Tuning an antibody against a gamma-glutamylcyclotransferase family protein

The target is a gamma-glutamylcyclotransferase family protein from Seleniivibrio, or possibly one domain of it: MKKIFVYGSLMSGLDTDGNMNGAKLVHADCRTLHKYAMYIYEDYPFIFEGRSNYQIKGELYEVPADVLKHLDAYEGDFYFRKLAEIECGEETVSAFVYFGRGHFFGMKEVKGGDYRAFRGKDGN

The starting binder is an antibody Fv: VH: QVQLVQSGPEVKKPGASVKVSCKASGYDILYEYMSWVRQAPGQGLEWLGWILALFRKTNYAQKFQGRVTMTTDTSTSTASMELRSLRSDDTAVYYCARTEVSSLLSGGDVMAIGFDPWGQGTLVTVSS VL: DIQMTQSPVSLSASVGDRVTITCRASQSIGSNLNWYQQKPGRAPKLLIYYASNLHTGGPSRFSGRGSETEFSLTISSLQPEDFATYYCQQDSVDLSTFGQGTKLEIK

Co-folded model of the target and the binder:
């Protein structure tokens, strides 16, 4: 089982395609220890190193190896995965996080790094 | 080192098509915009459009809409531009150029920061 | 359509002179303006991006300023290698437009 931090479409209530089937939600209210920047492109969020704007809000899961392999394929060429420190309550844990590749015209910053709040105006 | 190396010069008759290729090295063309720019003899620079391979997106200047096709082959790191229905006033040097974007500017927004590097240019001559 | 108009079209100056080239946009473009140098038979070279940022490795004698519709490129002390044509460029997601160029000849 590996720990993964998700901040976008894979979060609970947003994973309509079942990409997180077989994953166990550990904490629903987490944030990255370090600050990053979040952008939206084509309705999907991307976080980037190199700018230290805010902590990223998201959820912590445990995933079996086969689910992690599926997620790597699902994220495809758009993201790469690396370890980051995640705060969940008073605990800090290492978890995998998907970071965006490249910057593109039309990206819009999600100030505050909270994709669920950004999506909240859509009612889901 | 980032480099763009273009195909050799072309001589074409009016009504023909030309395809200019641009091989990139030192970076992954999947994640970067590639622009095409031309320069007629003794004239200024004219932008034709850009392609972004990752999202299969193209954006062509209105003047060339319907006559230009831009493609990429990421397995060979090659961008290509095809210009159809050639006329004598299409005689020019054609350049590929990596279009850079950045989020390092004030406010955190993603902004265009210019074309760098450029290919060496490809002379296309259209004559009867 | 955004038109970019450069002034002057050409100029002659001596080594050591301070020269200024201007670029006017037909509508506001914020600071989305780049400057290029092109020598005969060569591809253009990026000098200044986002109105005032010197591109990495560029000589410090080059500077840019301006915003909205009025921009300038200044060479503080002209060198023999600065003989070239200079282009401004408006650069946006939908359209990129170059000025007609300014040819700088060194006496």

Numbering runs sequentially along each chain, without an antibody numbering scheme. Binder residues are marked VH or VL, and unmarked residues are the target's.

The site is rich in aromatics, with Y39 and Y41 on strands and F78, H103, F104 and F105 in loops. E42, R51, D77 and R101 add charge. The starting antibody meets this surface with all three VH binding loops (CDR-H1, H2 and H3) and with CDR-L3 of VL.

All structures and binding effects here come from computer models, with nothing measured. Each candidate adds substitutions to the template, the best design so far.

Q: What does VH Y31R/S103Y do? The CDR-H1 tyrosine packs against and hydrogen-bonds to D77 and R101, while the CDR-H3 serine touches Y39 and hydrogen-bonds to R51 and H103.

A: This candidate is predicted to bind much more weakly, with no reliable pose. Arginine may be repelled by R101, or the new tyrosine may be too bulky.

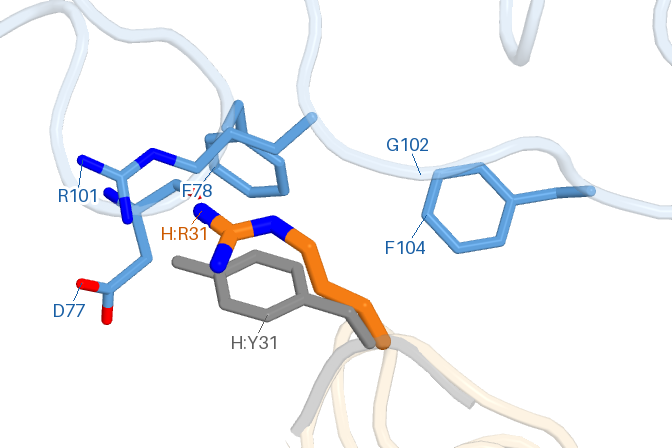
VH Y31R is overlaid on the template's pose, with the old side chain gray, the new one orange and target residues, including D77 and R101, blue. Here and below, any dashes link polar atoms that lie close in one sampled model; some don't hold up in repeat predictions, and the text doesn't count them.

Q: How about VH S103V with VL V93Y? This replaces the same serine, plus a CDR-L3 valine resting on F105.

A: The pair is expected to enhance affinity and becomes the template. VH V103 lies against Y39, F48, H103 and M107, and its backbone hydrogen-bonds to Y39. VL Y93 stays on F105, and VH V101 now reaches F104. Valine plausibly suits its largely nonpolar neighbours, though either substitution could supply the gain.

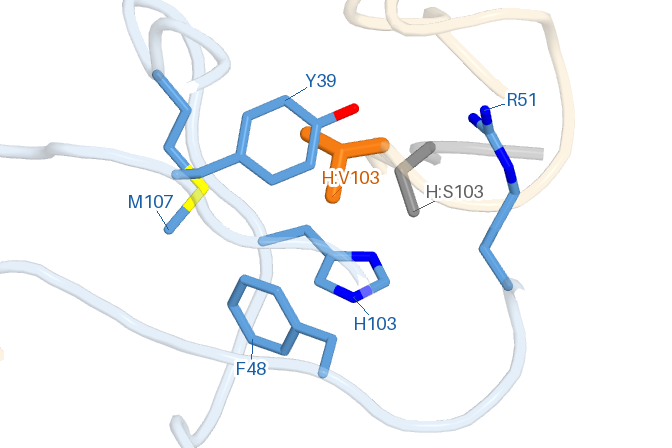
VH S103V is shown with Y39, F48, R51, H103 and M107.

Q: What follows from VH Y31D/V103E/L104W/L105K? The tyrosine meets D77 and R101, and the valine holds the Y39 patch. In CDR-H3, VH L104 touches F48, R51 and H103, while VH L105 grazes R51.

A: Predicted binding is far weaker, and no dependable pose emerges. Like charges may be responsible, with aspartate near D77 and lysine near R51.

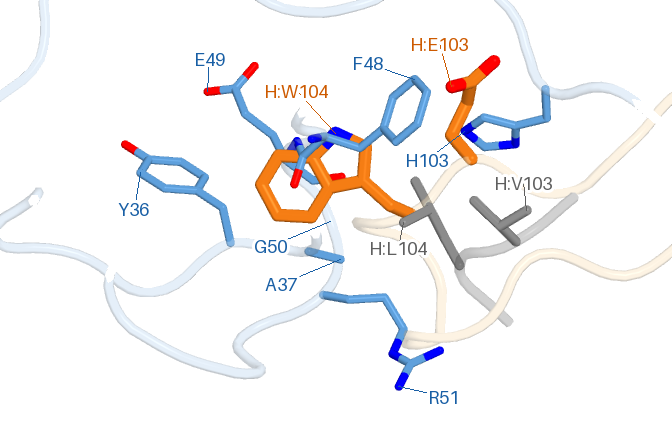
VH V103E/L104W is overlaid on the template's pose near F48, R51 and H103.

Q: And VH Y33R/L104Q? This CDR-H1 tyrosine contacts F104 and F105 and hydrogen-bonds to the F105 backbone. The leucine sits against F48, R51 and H103.

A: These are expected to reduce affinity sharply, and the model cannot place the antibody with confidence. Both put strongly polar groups beside phenylalanines, probably sacrificing hydrophobic packing.

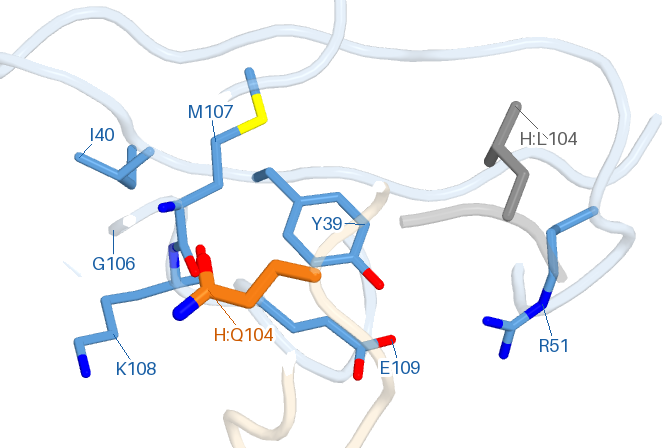
VH L104Q is overlaid on the template's pose, with Y39, R51 and M107 among the residues drawn.

Q: What happens with VH V101A and VL S92T? The CDR-H3 valine contacts H103, F104 and F105, while the CDR-L3 serine only brushes F105.

A: The candidate is predicted to bind more weakly. Alanine retains only F105, and threonine makes no lasting contact. Reduced packing by the smaller alanine is a likely contributor.

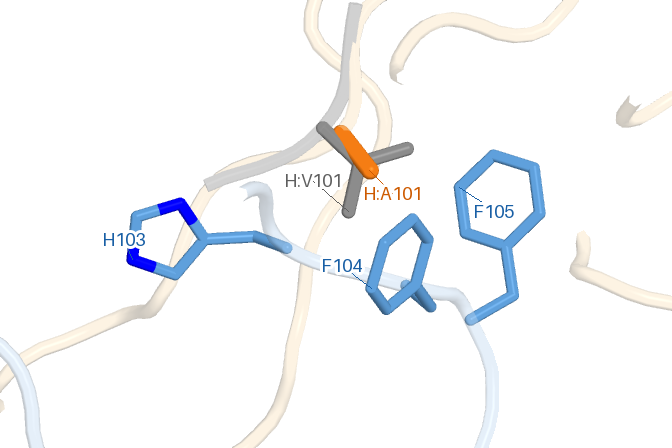
VH V101A is shown beside H103, F104 and F105.

Q: How does VH F55M/V101P/L104F/L105I fare? The CDR-H2 phenylalanine sits among Y41, F78 and F104. The valine spans H103 to F105, VH L104 meets F48, R51 and H103, and VH L105 skims R51.

A: A large reduction in affinity is expected, with no trustworthy pose. Proline could distort CDR-H3 and methionine gives up an aromatic ring, but the effects cannot be separated.

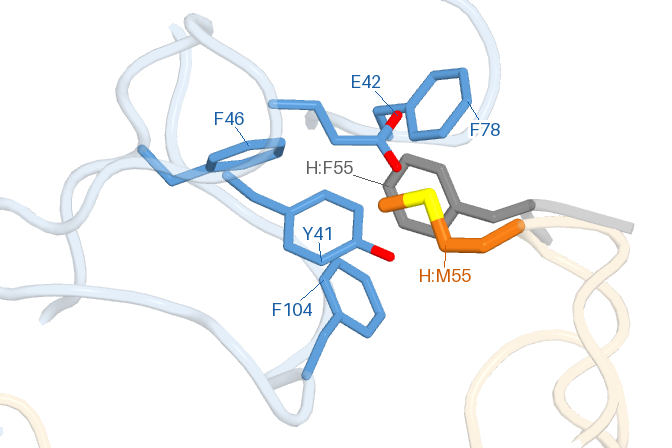
VH F55M is shown with Y41, E42, F46, F78 and F104.

Q: What about VH V101S alone, replacing the valine that contacts H103, F104 and F105?

A: It is predicted to bind much more weakly, and its pose is uncertain. In this template, serine presumably loses nonpolar contact without finding a good partner for its hydroxyl.

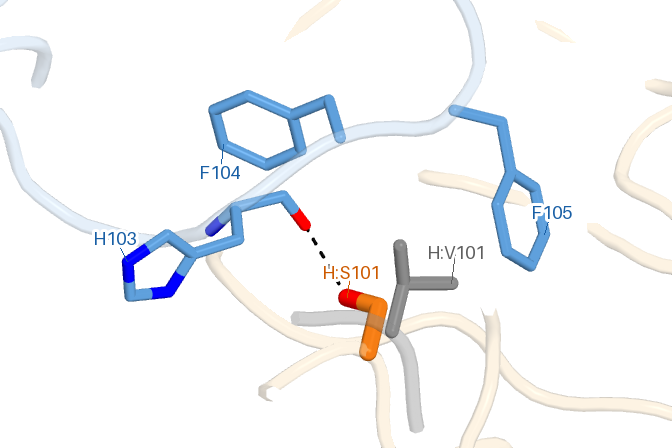
VH V101S is shown beside H103, F104 and F105.

Q: What comes of VH Y33H/V101S/L105E with VL D94E? The tyrosine and valine both touch F104 and F105, with the tyrosine bonded to the F105 backbone. The leucine grazes R51, and the CDR-L3 aspartate has no stable contact.

A: This combination is predicted to bind more tightly and becomes the template. VH H33 rests on F105, while VH S101 touches F104 and takes over the hydrogen bond to the F105 backbone. Neither glutamate gains a contact. Elsewhere, VH L52 reaches Y41, VH F55 reaches Y44 and VH D109 reaches K108. Since serine alone fared badly, context matters: the smaller histidine may free the backbone site for it.

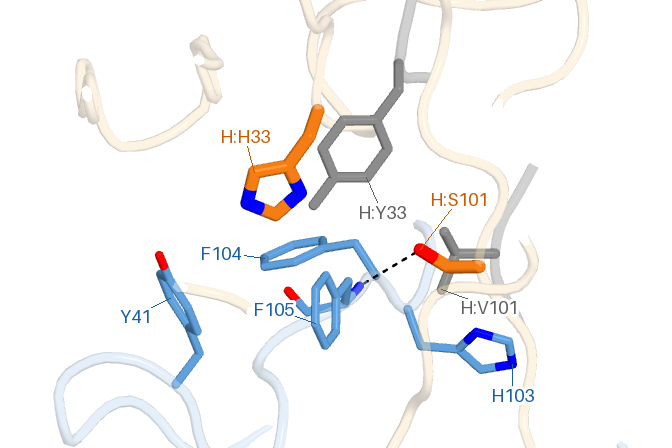
VH Y33H/V101S is shown with Y41, H103, F104 and F105.

Q: What is the effect of VH L30Y/L54F/M111L/A112V? VH L30 in CDR-H1 touches D77, and VH L54 in CDR-H2 meets D77, F78 and F104. In CDR-H3, the methionine brushes F105 and the alanine sits against it.

A: Affinity is expected to fall steeply, and no convincing pose is found. The tyrosine, phenylalanine and valine all add bulk, perhaps more than the site can accommodate.

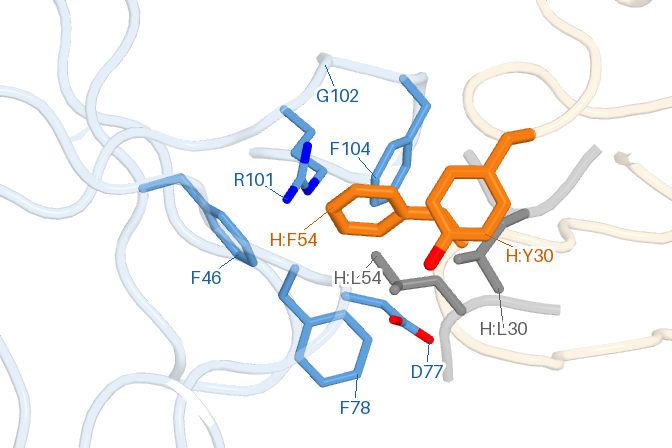
VH L30Y/L54F is shown near D77, F78, R101 and F104.

Q: How about VH L52F with VL Y93F? The CDR-H2 leucine contacts Y41 and F104. In this template, the tyrosine hydrogen-bonds to Y41 and lies against Y41, F105 and G106.

A: Weaker binding is predicted. VH F52 keeps the leucine's partners, but VL F93 only grazes F105. The missing hydroxyl may have held that ring in place, although the VH substitution could also contribute.

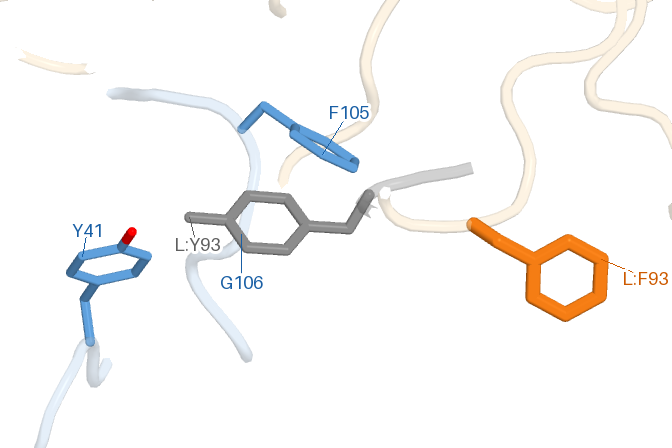
VL Y93F is shown with Y41, F105 and G106.

Q: What does VH L30Q do, replacing the leucine that leans on D77?

A: Predicted affinity is about unchanged, so the template stays. Glutamine still touches D77, though VH Y31 loses its packing there and its hydrogen bond to R101. A charged neighbour probably offers little reward for a nonpolar side chain.

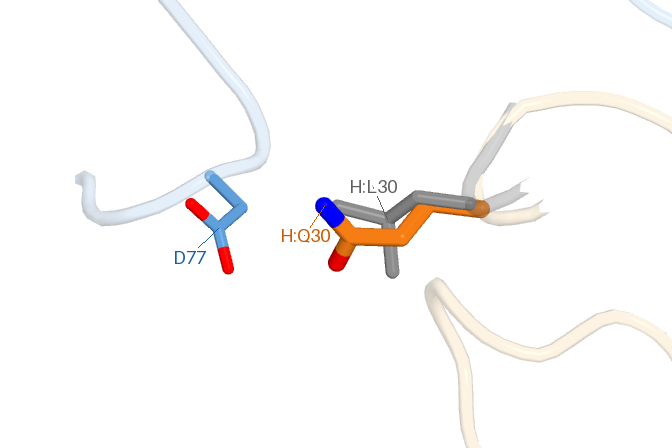
VH L30Q is shown next to D77.

Q: And VH K57N/V110N? The CDR-H2 lysine forms a salt bridge with E42. The CDR-H3 valine nestles among Y39, H103, F104, F105 and M107, bonding backbone to backbone with M107.

A: The candidate is predicted to bind far more weakly and has no reliable pose. Losing the charge pair and putting an amide in a hydrophobic pocket could each be costly.

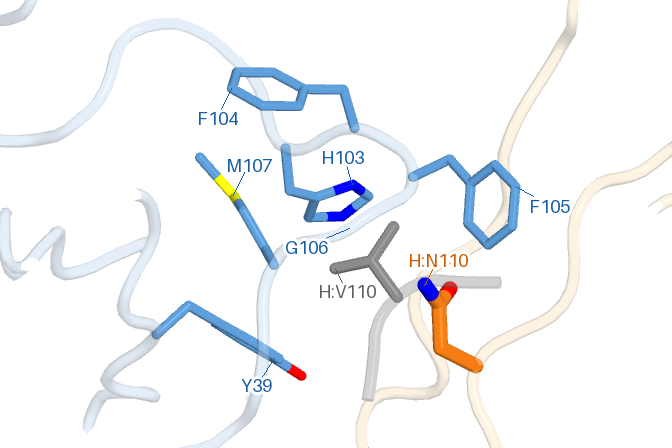
VH V110N is overlaid on the template's pose among Y39, H103, F104, F105 and M107.

Q: What happens with VL S96W, at a CDR-L3 serine that makes no persistent target contact?

A: It is expected to enhance affinity and joins the template. The tryptophan packs against F105, as VH W50 now does, and VH V110 adds a backbone hydrogen bond to G106. VL Y93 lets go of Y41 and F105. Enclosing F105 with large rings appears to outweigh that loss.

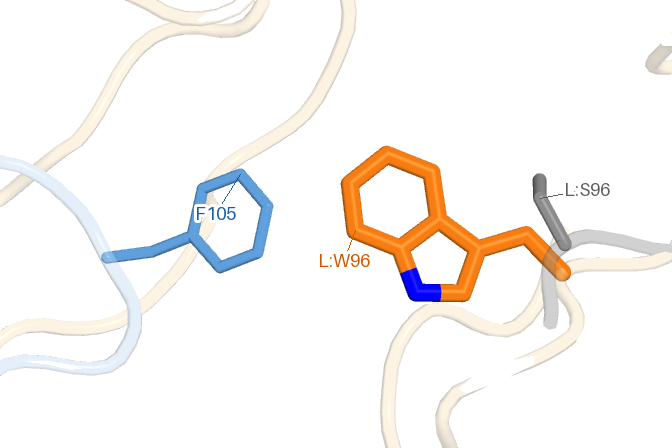
VL S96W is shown next to F105.

Q: How does VH F55I/V103A fare? The phenylalanine now contacts Y41, E42, Y44, F46, F78 and F104, while the valine rests on R51.

A: Much weaker binding is predicted. Isoleucine keeps only Y41 and F78, and alanine has no steady partner. A short, branched side chain probably cannot fill the aromatic pocket as a ring does.

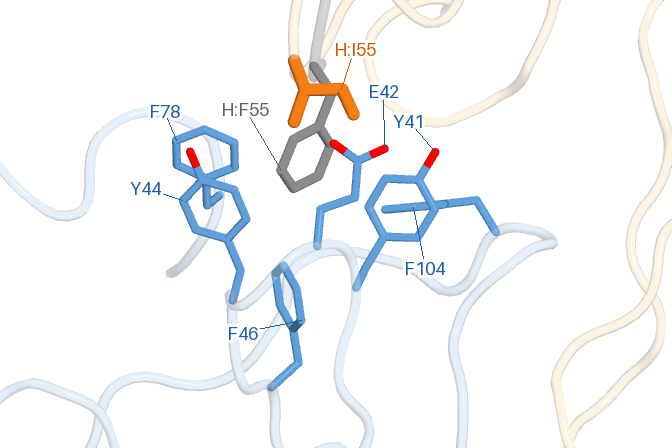
VH F55I is shown with Y41, E42, Y44, F46, F78 and F104.

Q: What about VH H33Y, which restores the starting tyrosine where histidine touches F104 and F105?

A: The reversal is expected to reduce affinity greatly. Tyrosine regains its bond to the F105 backbone, VH S101 bonds to the H103 backbone, and VH V103 reaches Y39. However, VH L52 loses Y41, and VH F55 loses E42 and Y44. Tyrosine and VH S101 have now fared badly together twice, suggesting that they compete for the same spot, here at the expense of CDR-H2 packing.

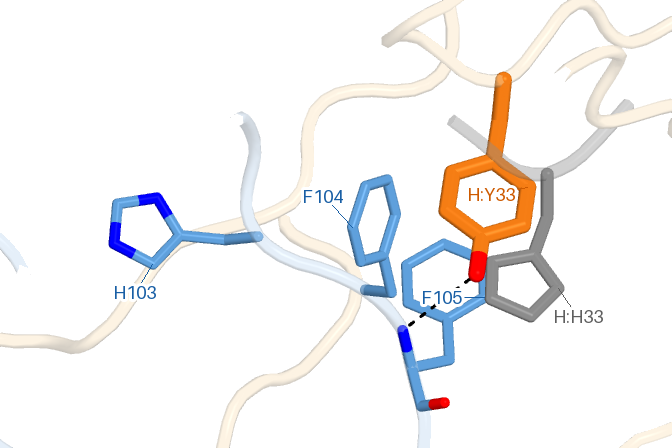
VH H33Y is shown beside H103, F104 and F105.

Q: What follows from VH S101M/E105Q? The serine touches F104 and F105 and bonds to the F105 backbone, while the glutamate skims R51.

A: This pair is predicted to bind more weakly. Methionine contacts H103, F104 and F105 without the hydrogen bond, and glutamine has no lasting contact. VH V103 gains Y39, but VH T99 and VH V110 lose F105, and VH F55 loses Y44. The longer methionine may crowd its neighbours.

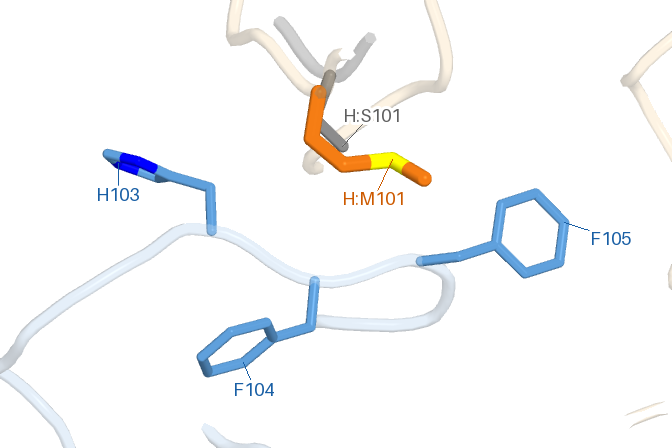
VH S101M is shown beside H103, F104 and F105.

Q: What does VH Y31A/F55M do? The tyrosine lies against D77 and R101 and bonds to the D77 backbone. The phenylalanine occupies the aromatic pocket around Y41 and F78.

A: Reduced affinity is expected. Alanine only brushes the stretch from R101 to F104. Methionine keeps Y41, Y44, F78 and F104 but loses E42 and F46, while VH L52 slips off Y41 and VH L54 off F104. Removing either ring could explain the decline.

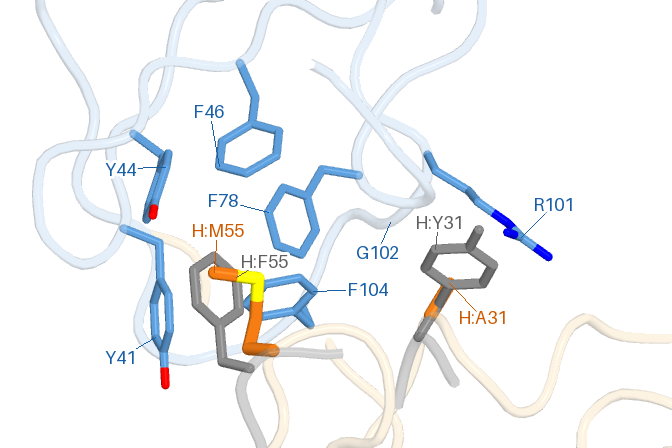
VH Y31A/F55M is shown near Y41, Y44, F78, R101 and F104.

The best design carries VH Y33H/V101S/S103V/L105E and VL V93Y/D94E/S96W. It has a confidently modelled interface and is predicted to bind much more tightly than the starting antibody: VH: QVQLVQSGPEVKKPGASVKVSCKASGYDILYEHMSWVRQAPGQGLEWLGWILALFRKTNYAQKFQGRVTMTTDTSTSTASMELRSLRSDDTAVYYCARTESSVLESGGDVMAIGFDPWGQGTLVTVSS VL: DIQMTQSPVSLSASVGDRVTITCRASQSIGSNLNWYQQKPGRAPKLLIYYASNLHTGGPSRFSGRGSETEFSLTISSLQPEDFATYYCQQDSYELWTFGQGTKLEIK

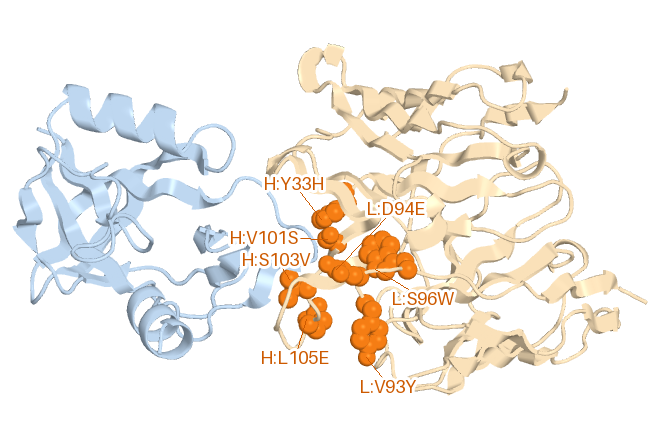
The whole complex is shown with the target pale blue, the binder pale orange and side chains that differ from the start as orange spheres.

The predictions favor a binder that surrounds F104 and F105. Tryptophan at VL 96, the only improvement isolated as a single substitution, joins VH W50, VH T99 and VH A112 around F105. Histidine at VH 33 and serine at VH 101 are best treated as a pair, combining a compact ring with a small hydrogen-bond donor.

The favored designs also keep leucines at VH 52 and VH 54, phenylalanine at VH 55 in the aromatic pocket, and valine at VH 110 between Y39 and M107. VH Y31 serves D77 and R101, and VH K57 pairs with E42. These positions changed only in combinations, so their individual importance is inferred. VH 30 accepts either leucine or glutamine.

The predictions argue against pairing VH Y33 with VH S101. More tentatively, they discourage removing the rings at VH 31 and VH 55, adding bulk where packing is already close, and placing polar groups against the aromatic surface without a hydrogen-bond partner.